Designing an antibody against a Marispirochaeta prolyl isomerase

The target is a peptidyl-prolyl cis-trans isomerase from Marispirochaeta, possibly a single domain of it: MKIAQDTVVFIDYILNDGDGNLLEKSDREENFAYLHGYGQLPTKLEEALEGKEAGARVQVSLSPEEGFGDRDEKQIISVPRDRFPEDEEIVNGLQVEAETDHGHQVFTIIDIQDNTVTLDGNHPYAGVDLDFDVTVAQVRAATEEELDHGHVHTGDHHH

The starting antibody Fv, numbered sequentially along each chain, is: VH: QVQLVQSGAEVKKPGSSVKVSCKASGYTSTFGDLHWVRQAPGQGLEWMGVIIPLLGITDYNQRFKGRVTITADESTSTAYMELSSLRSEDTAVYYCARVNLLYEVVDYWGQGTLVTVSS VL: DIVMTQTPLSLSVTPGQPASISCRSSRSPLKSVGNNYAHWYLQKPGQSPQLLIYKTSNRYIGVPDRFSGSGSGTDFTLKISRVEAEDVGVYYCSQLLWTSATFGQGTKLEIK

Backbone model:
């Protein structure tokens, strides 16, 4: 059976960043399963799986824009050190919350100088390439119940 | 097989510190986002903080600011949570838990470490 | 700071009857992470929490289809269509916003 709208797909995957660092991989004892055609995977990955069958291997690279977002240099700001209370220890890599002209926002401290703290408002994984290596383990038609709820039914399996 | 294996139970006196370890094994020999969550007896889950070693990022619940330090040793795939100036209210089970990046959710939890603070 | 508020805090349900747990988030969705999501965990007696529902409505692998999640904005619901004895425990809703996680107070489910 080929992967198409309303199929349940079982995959094994390895996810690396653009430098080849392992970010994540599926548990081989419990295959990752999803309902195809409903945006349960990143768009580019779901598109690359369309039409594939069990045993197929697919390699997909997502740019930052297709993943957790591009880095935006406008999100890097400098604030006076005295914006932080004297009794508050701060270090690089610490996340802080602040109210801005655009509302409440989370920042990462990326540099601390005598009078200035540099804050980064980007998502922690912004600018990271995502390299998927996917093997299709099984494809089956979704049941009417799965389609009605938009969910995969996997509760009948024993390990 | 994914496992997060934590250090054993500890009994501590008020005013001391505790350092709980969490070792990742199986498919996750590299760290992703690793969270610490505690649960006092008969109480709910309380988030303590997170470390993302690859990105050099830490974040802490403000209720623990100044008392909690989260670190990681990538060479041993082990993270640590240190809680200082212990009080009786810090008696709890302490969990480490990791994020699944594809689902964007915490999906694996360690077995928990009971820390008892009593005089 | 995000506060997750669960109702009810306790349920006593006859086997085979439905159950419903509500969760409300104190914060509006962040644009950079898309829609606001809630996750649901079950902590059975003496065990670590286990993931049931992720991203509001998706069942985690191995979770029975009698569990379903729904919601949007700041309001989320976990439903159990037919409660079974093995469903006993404490249910937590949660949000993961970038690097911080929050949990509801928990809802204890008991069989009567």
């Amino acid at each position: 059976m080929k992967i198409a709208q309303d199929t349940v797909v079982f995959i094994d995957y390895i996810l690396n960043d653009g430098d080849g660092n392992l970010l994540e991989k599926s548990d081989r004892e419990e295959n990752f399963a999803y309902l195809h055609g409903y945006g349960q995977l990143p768009t580019k990955l779901e598109e690359a799986l369309e039409g594939k069958e069990a045993g197929a291997r697919v390699q997909v690279s997502l740019s930052p824009e297709e993943g957790f977002g591009d880095r935006d240099e406008k999100q890097i700001i400098s604030v006076p050190r005295d914006r932080f209370p004297e009794d508050e220890e701060i270090v690089n890599g610490l996340q802080v919350e602040a109210e801005t002209d655009h509302g409440h926002q989370v920042f990462t401290i990326i540099d601390i100088q005598d009078n200035t703290v540099t804050l980064d408002g980007n998502h922690p994984y912004a600018g990271v390439d995502l390299d998927f290596d996917v093997t299709v383990a099984q494809v089956r038609a979704a049941t009417e119940e799965e389609l009605d709820h938009g969910h995969v039914h996997t509760g009948d399996h024993h390990h | 097989q994914v496992q997060l294996v934590q250090s054993g139970a500890e009994v501590k006196k008020p005013g001391s510190s505790v350092k709980v370890s969490c070792k990742a094994s199986g498919y996750t020999s590299t760290f992703g986002d690793l969270h610490w969550v505690r649960q006092a007896p008969g109480q709910g889950l309380e988030w303590m903080g997170v470390i993302i070693p690859l990105l050099g990022i830490t974040d802490y619940n403000q209720r623990f600011k100044g008392r909690v330090t989260i670190t990681a040793d990538e060479s041993t795939s082990t993270a640590y949570m240190e809680l200082s100036s212990l009080r009786s209210e810090d008696t709890a089970v302490y969990y480490c838990a990791r994020v699944n990046l594809l689902y964007e959710v915490v999906d694996y939890w360690g077995q928990g470490t009971l820390v008892t603070v009593s005089s | 700071d995000i506060v997750m508020t669960q109702t009810p805090l306790s349920l006593s349900v006859t086997p085979g009857q439905p159950a419903s747990i509500s969760c409300r988030s104190s914060r509006s969705p962040l644009k950079s992470v898309g829609n606001n999501y809630a996750h649901w965990y079950l902590q059975k007696p003496g065990q670590s929490p286990q993931l049931l529902i992720y991203k509001t409505s998706n069942r985690y692998i191995g979770v029975p289809d009698r569990f379903s999640g729904s919601g949007s904005g700041t309001d989320f619901t976990l439903k159990i269509s037919r409660v079974e004895a093995e469903d006993v425990g404490v249910y937590y809703c949660s949000q993961l916003l970038w690097t911080s996680a929050t949990f509801g107070q928990g809802t204890k489910l008991e069989i009567k």

All structures and binding outcomes here are computed predictions, not measurements.

1. Q: Do heavy Tyr103→Ile and light Trp98→His bring stronger predicted binding than the starting design? A: No, it weakens greatly. Originally, heavy Tyr103 rests on target Phe32, and light Trp98 spreads across target Val106 and Gly121 through Pro124. The variant cannot be placed reliably, so neither swap can be singled out. The start remains the working design.

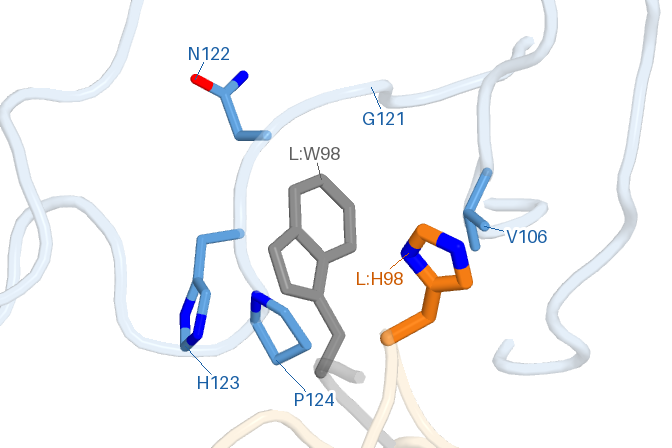
Light Trp98→His, laid onto the earlier pose near target Val106, His123 and Pro124, with the old side chain gray, the new one orange and target residues blue. These views use one predicted model apiece and draw its polar contacts as dashes; only those that persist from model to model count as bonds in the text.

2. Q: Would heavy Tyr103→Leu with light Arg59→Gln tighten or loosen the modelled grip? A: Tighten it, and both are kept. Heavy Leu103 still meets target Phe32, suggesting that this contact needs no aromatic partner. Light Gln59 stays against target His151 but lacks arginine's hydrogen bond. Small contacts appear elsewhere, including light Ser32 with target Gln105, but the source of the gain is unclear.

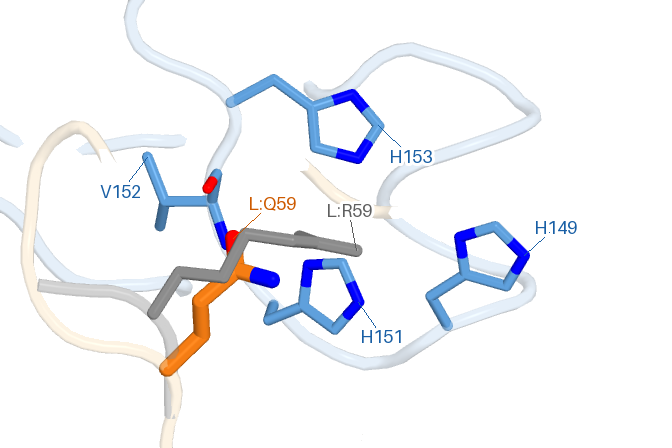
Light Arg59→Gln beside target His149, His151 and His153.

3. Q: How does the variant with heavy Asn100→His and light Ser32→Asp fare against the working design? A: About equally in prediction, so neither is adopted. Heavy position 100 trades a hydrogen bond to target Tyr13 for glancing contact with target Tyr13 and Glu24, while light Asp32 loses target Gln105. Heavy Leu101 gains target Phe68, which may offset these losses.

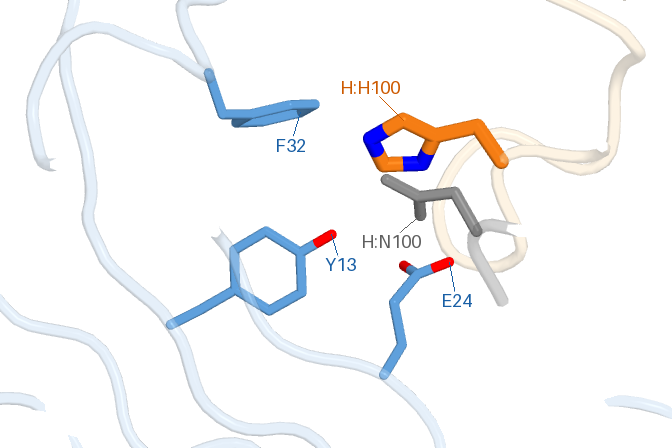
Heavy Asn100→His among target Tyr13, Glu24 and Phe32.

4. Q: Do heavy Thr58→Tyr and heavy Asn100→His strengthen predicted binding? A: Yes, and both join the working design. Where threonine only grazes the target, heavy Tyr58 lies against target Val91, Gly93 and Leu94, with backbone hydrogen bonds to target Gly93 and Gln95. Heavy His100 again gives up the bond to target Tyr13, but now leans on target Glu24 and Phe32. A ring covering a nonpolar patch plausibly helps, though neither swap is tested alone.

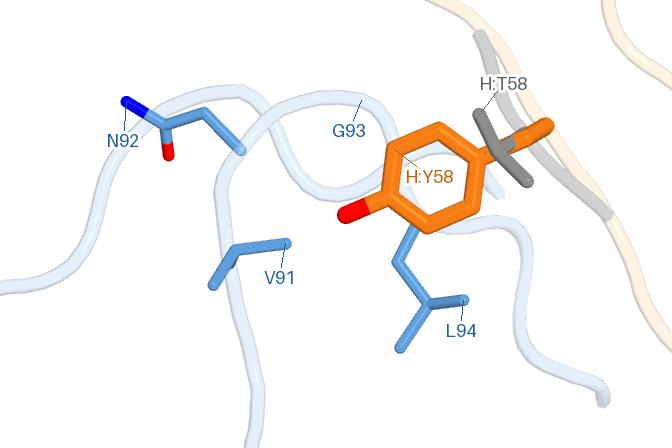
Heavy Thr58→Tyr near target Val91, Gly93 and Leu94, with the old binder laid onto the new pose.

5. Q: Would heavy Gly56→Arg with heavy Leu101→Trp tighten or loosen the computed grip? A: Loosen it severely, and both are dropped. Heavy Gly56 skims target Asn92 and Gly93, while heavy Leu101 nestles among target Leu23, Glu24, Phe68 and Tyr125. Either larger side chain might crowd its site, but no dependable pose emerges to show it.

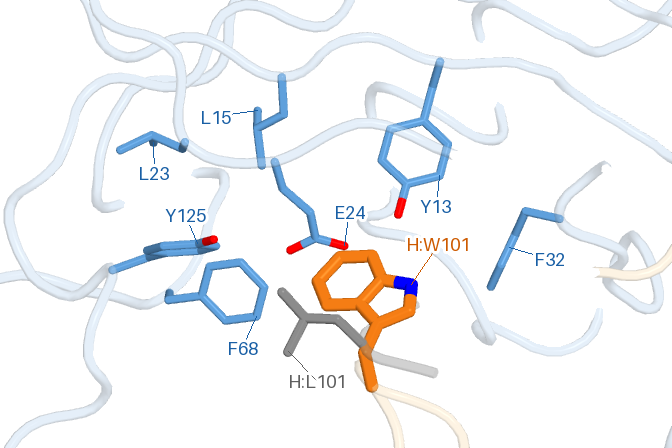
Heavy Leu101→Trp amid target Leu23, Glu24, Phe68 and Tyr125.

6. Q: How does heavy Asp33→Glu with heavy Leu101→Arg compare with the working design? A: It is predicted to fare worse and is set aside. The longer heavy Glu33 loses aspartate's hydrogen bond to target Tyr125. Heavy Arg101 keeps the backbone bond to target Glu24 but loses target Leu23, and brings a charge into largely oily surroundings. Either change could be costly.

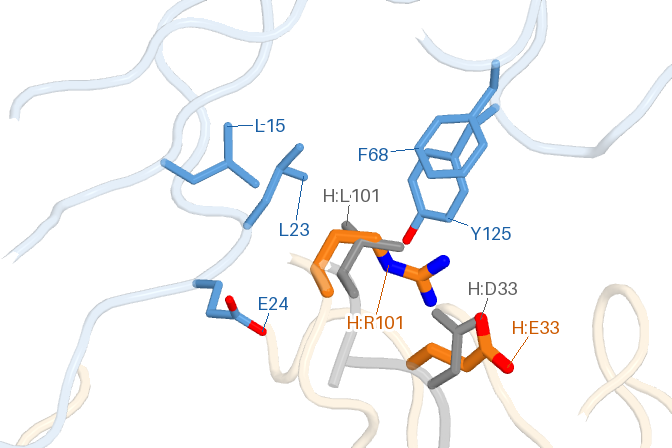
Heavy Leu101→Arg and heavy Asp33→Glu near target Leu23, Glu24 and Tyr125.

7. Q: Do heavy Leu101→Ile and light Thr99→His yield stronger predicted binding? A: No, it falls sharply, and neither stays. Heavy Ile101, branched nearer the backbone, gains target Leu15 but loses target Tyr125. Light His99 touches target Val106 in place of threonine's hydrogen bond to target Gln95. The salt bridge from heavy Lys65 to target Glu88 also goes, so the damage may be shared.

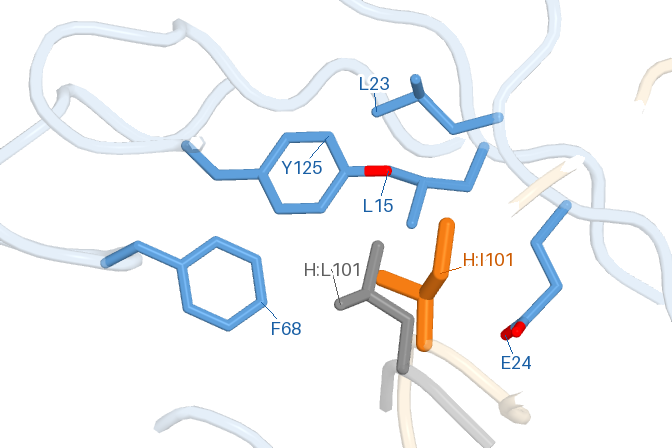
Heavy Leu101→Ile among target Leu15, Leu23, Phe68 and Tyr125.

8. Q: Would heavy Leu101→Lys alone tighten or loosen the modelled grip? A: Loosen it greatly, so leucine stays. Lysine retains target Glu24 and Tyr125 but loses target Leu23 and Phe68, and forms no salt bridge in return. Together with the earlier variants, this suggests that the site needs both leucine's nonpolar character and its shape.

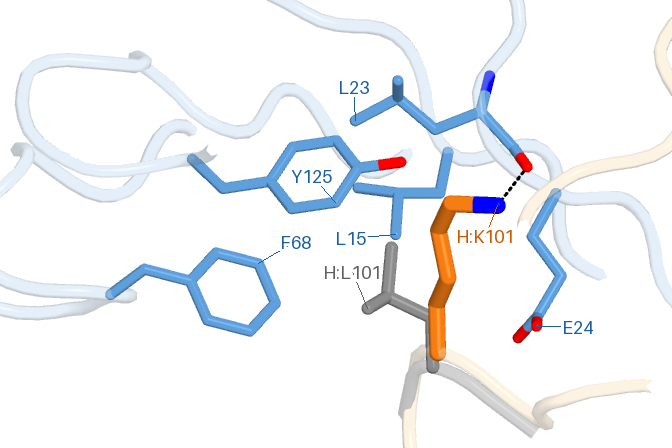
Heavy Leu101→Lys beside target Leu23, Glu24, Phe68 and Tyr125.

9. Q: How does heavy Leu55→Tyr fare against the working design? A: Better in prediction, and it is carried forward. Leucine sits on target Pro124 and Tyr125. Tyrosine keeps target Tyr125, exchanges Pro124 for Val128 and hydrogen-bonds to target Asp17. A ring tipped with a hydroxyl appears to suit this meeting of nonpolar surface and acid.

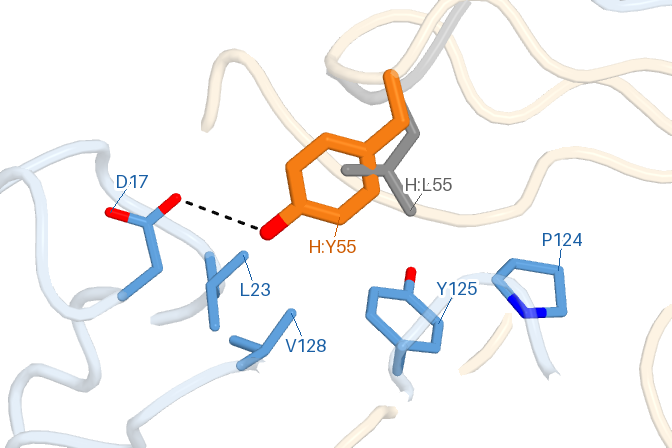
Heavy Leu55→Tyr near target Asp17, Tyr125 and Val128.

10. Q: Do heavy Asp33→Ile and light Ile61→Lys strengthen predicted binding? A: Yes, and both are retained. Heavy Ile33 gives up the hydrogen bond to target Tyr125 but still presses against that residue, so the bond seems dispensable. Light position 61 goes from brushing the target to forming a salt bridge with target Glu30, and light Gln59 gains a hydrogen bond to target His151. The credit cannot be divided between the swaps.

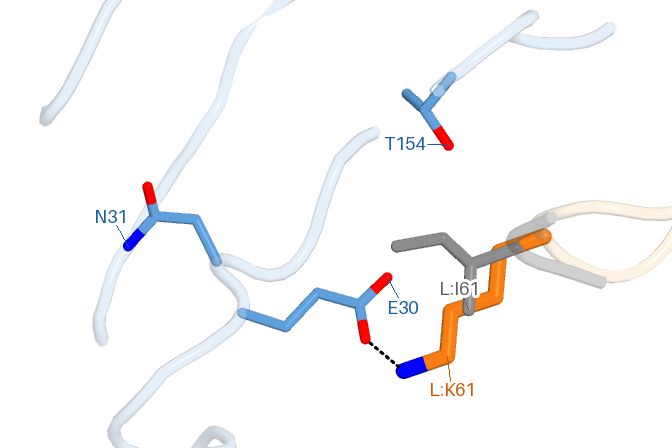
Light Ile61→Lys beside target Glu30, Asn31 and Thr154.

11. Q: Would heavy Ile52→Tyr with heavy Leu102→Met tighten or loosen the computed grip? A: Loosen it, and both are discarded. Heavy Tyr52 meets the same target Pro124 and Tyr125 as isoleucine. Heavy Met102 keeps target Tyr13, Phe32 and Phe132 but loses Pro42. Light Trp98 also loses target Phe68, Pro124 and Tyr125, perhaps displaced by the added bulk.

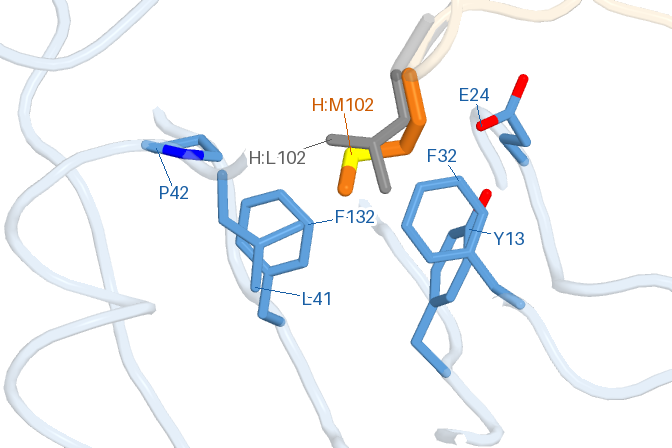
Heavy Leu102→Met among target Tyr13, Phe32, Pro42 and Phe132.

12. Q: How does light Trp98→Tyr compare with the working design? A: It is predicted to fare worse, so tryptophan remains. Tyrosine still touches target His123 and Pro124, but loses target Phe68, Tyr125 and the hydrogen bond to His123. The larger double ring probably spans this surface better, which also fits the earlier histidine variant.

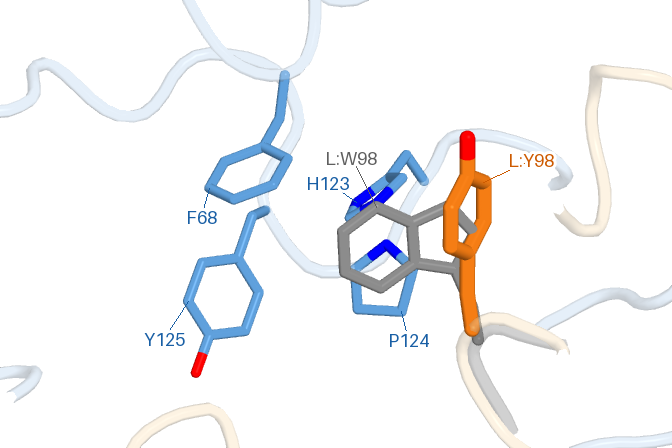
Light Trp98→Tyr beside target Phe68, His123, Pro124 and Tyr125.

13. Q: Do heavy Tyr55→Arg and heavy Asp59→Tyr bring stronger predicted binding? A: No, it weakens, and neither is kept. Heavy Arg55 hydrogen-bonds to the backbone of target Pro124 instead of to Asp17, and sits near target Arg71, which may repel it. Heavy position 59 moves from target Gln95 to Gly93. The pose shifts, and heavy Tyr58 loses target Leu94 and its backbone bond to Gly93.

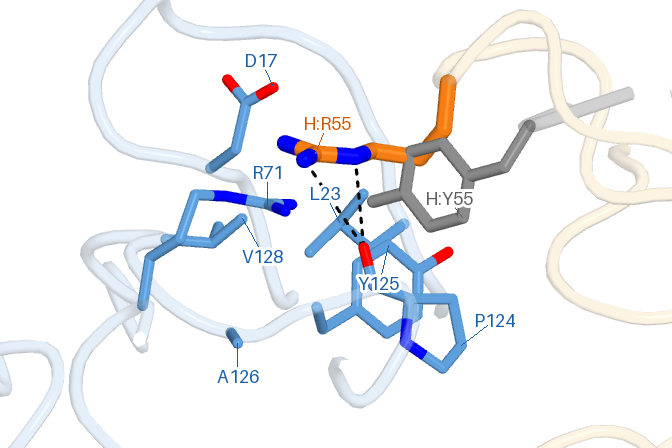
Heavy Tyr55→Arg near target Asp17, Arg71 and Pro124.

14. Q: Would heavy Leu101→Ser with heavy Leu102→Phe tighten or loosen the modelled grip? A: Loosen it drastically, and the working design stands. Both leucines occupy nonpolar sites and bond through their backbones to target Glu24. Serine may leave a gap and phenylalanine may be too bulky, but without a trustworthy pose this is conjecture.

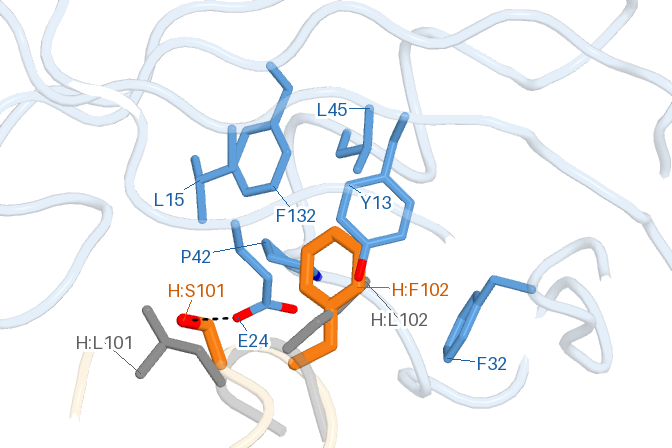
Heavy Leu102→Phe and heavy Leu101→Ser near target Tyr13, Glu24, Phe32 and Phe132.

Design 10 is the best overall, with a confidently modelled interface and far better predicted binding than the start. It carries heavy Asp33→Ile, Leu55→Tyr, Thr58→Tyr, Asn100→His and Tyr103→Leu, with light Arg59→Gln and Ile61→Lys.

Its sequence is: VH: QVQLVQSGAEVKKPGSSVKVSCKASGYTSTFGILHWVRQAPGQGLEWMGVIIPLYGIYDYNQRFKGRVTITADESTSTAYMELSSLRSEDTAVYYCARVHLLLEVVDYWGQGTLVTVSS VL: DIVMTQTPLSLSVTPGQPASISCRSSRSPLKSVGNNYAHWYLQKPGQSPQLLIYKTSNQYKGVPDRFSGSGSGTDFTLKISRVEAEDVGVYYCSQLLWTSATFGQGTKLEIK

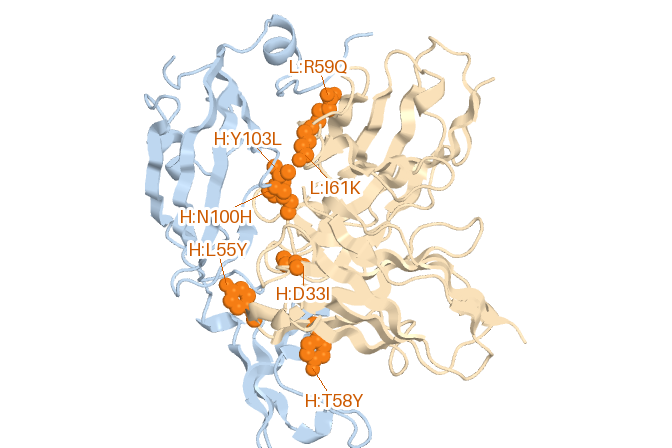
The final complex, with the target pale blue, the binder pale orange and the side chains that differ from the start as orange spheres.

The predictions favor a nonpolar core of closely fitting side chains: leucine at heavy 101 against target Leu23, Phe68 and Tyr125, leucine at heavy 102 against target Tyr13, Phe32, Pro42 and Phe132, and tryptophan at light 98 across target Phe68 and His123 through Tyr125. Beside this core, they favor tyrosine at heavy 55, reaching target Asp17.

With support only from paired swaps, they also favor tyrosine at heavy 58 over target Val91 and Leu94, histidine at heavy 100, aliphatic side chains at heavy 33 and 103, glutamine at light 59 and lysine at light 61 facing target Glu30. They argue most clearly against positive charge at heavy 101 and a smaller ring at light 98, and more tentatively against reshaping either core leucine, placing arginine at heavy 55 or losing the bond from light Thr99 to target Gln95.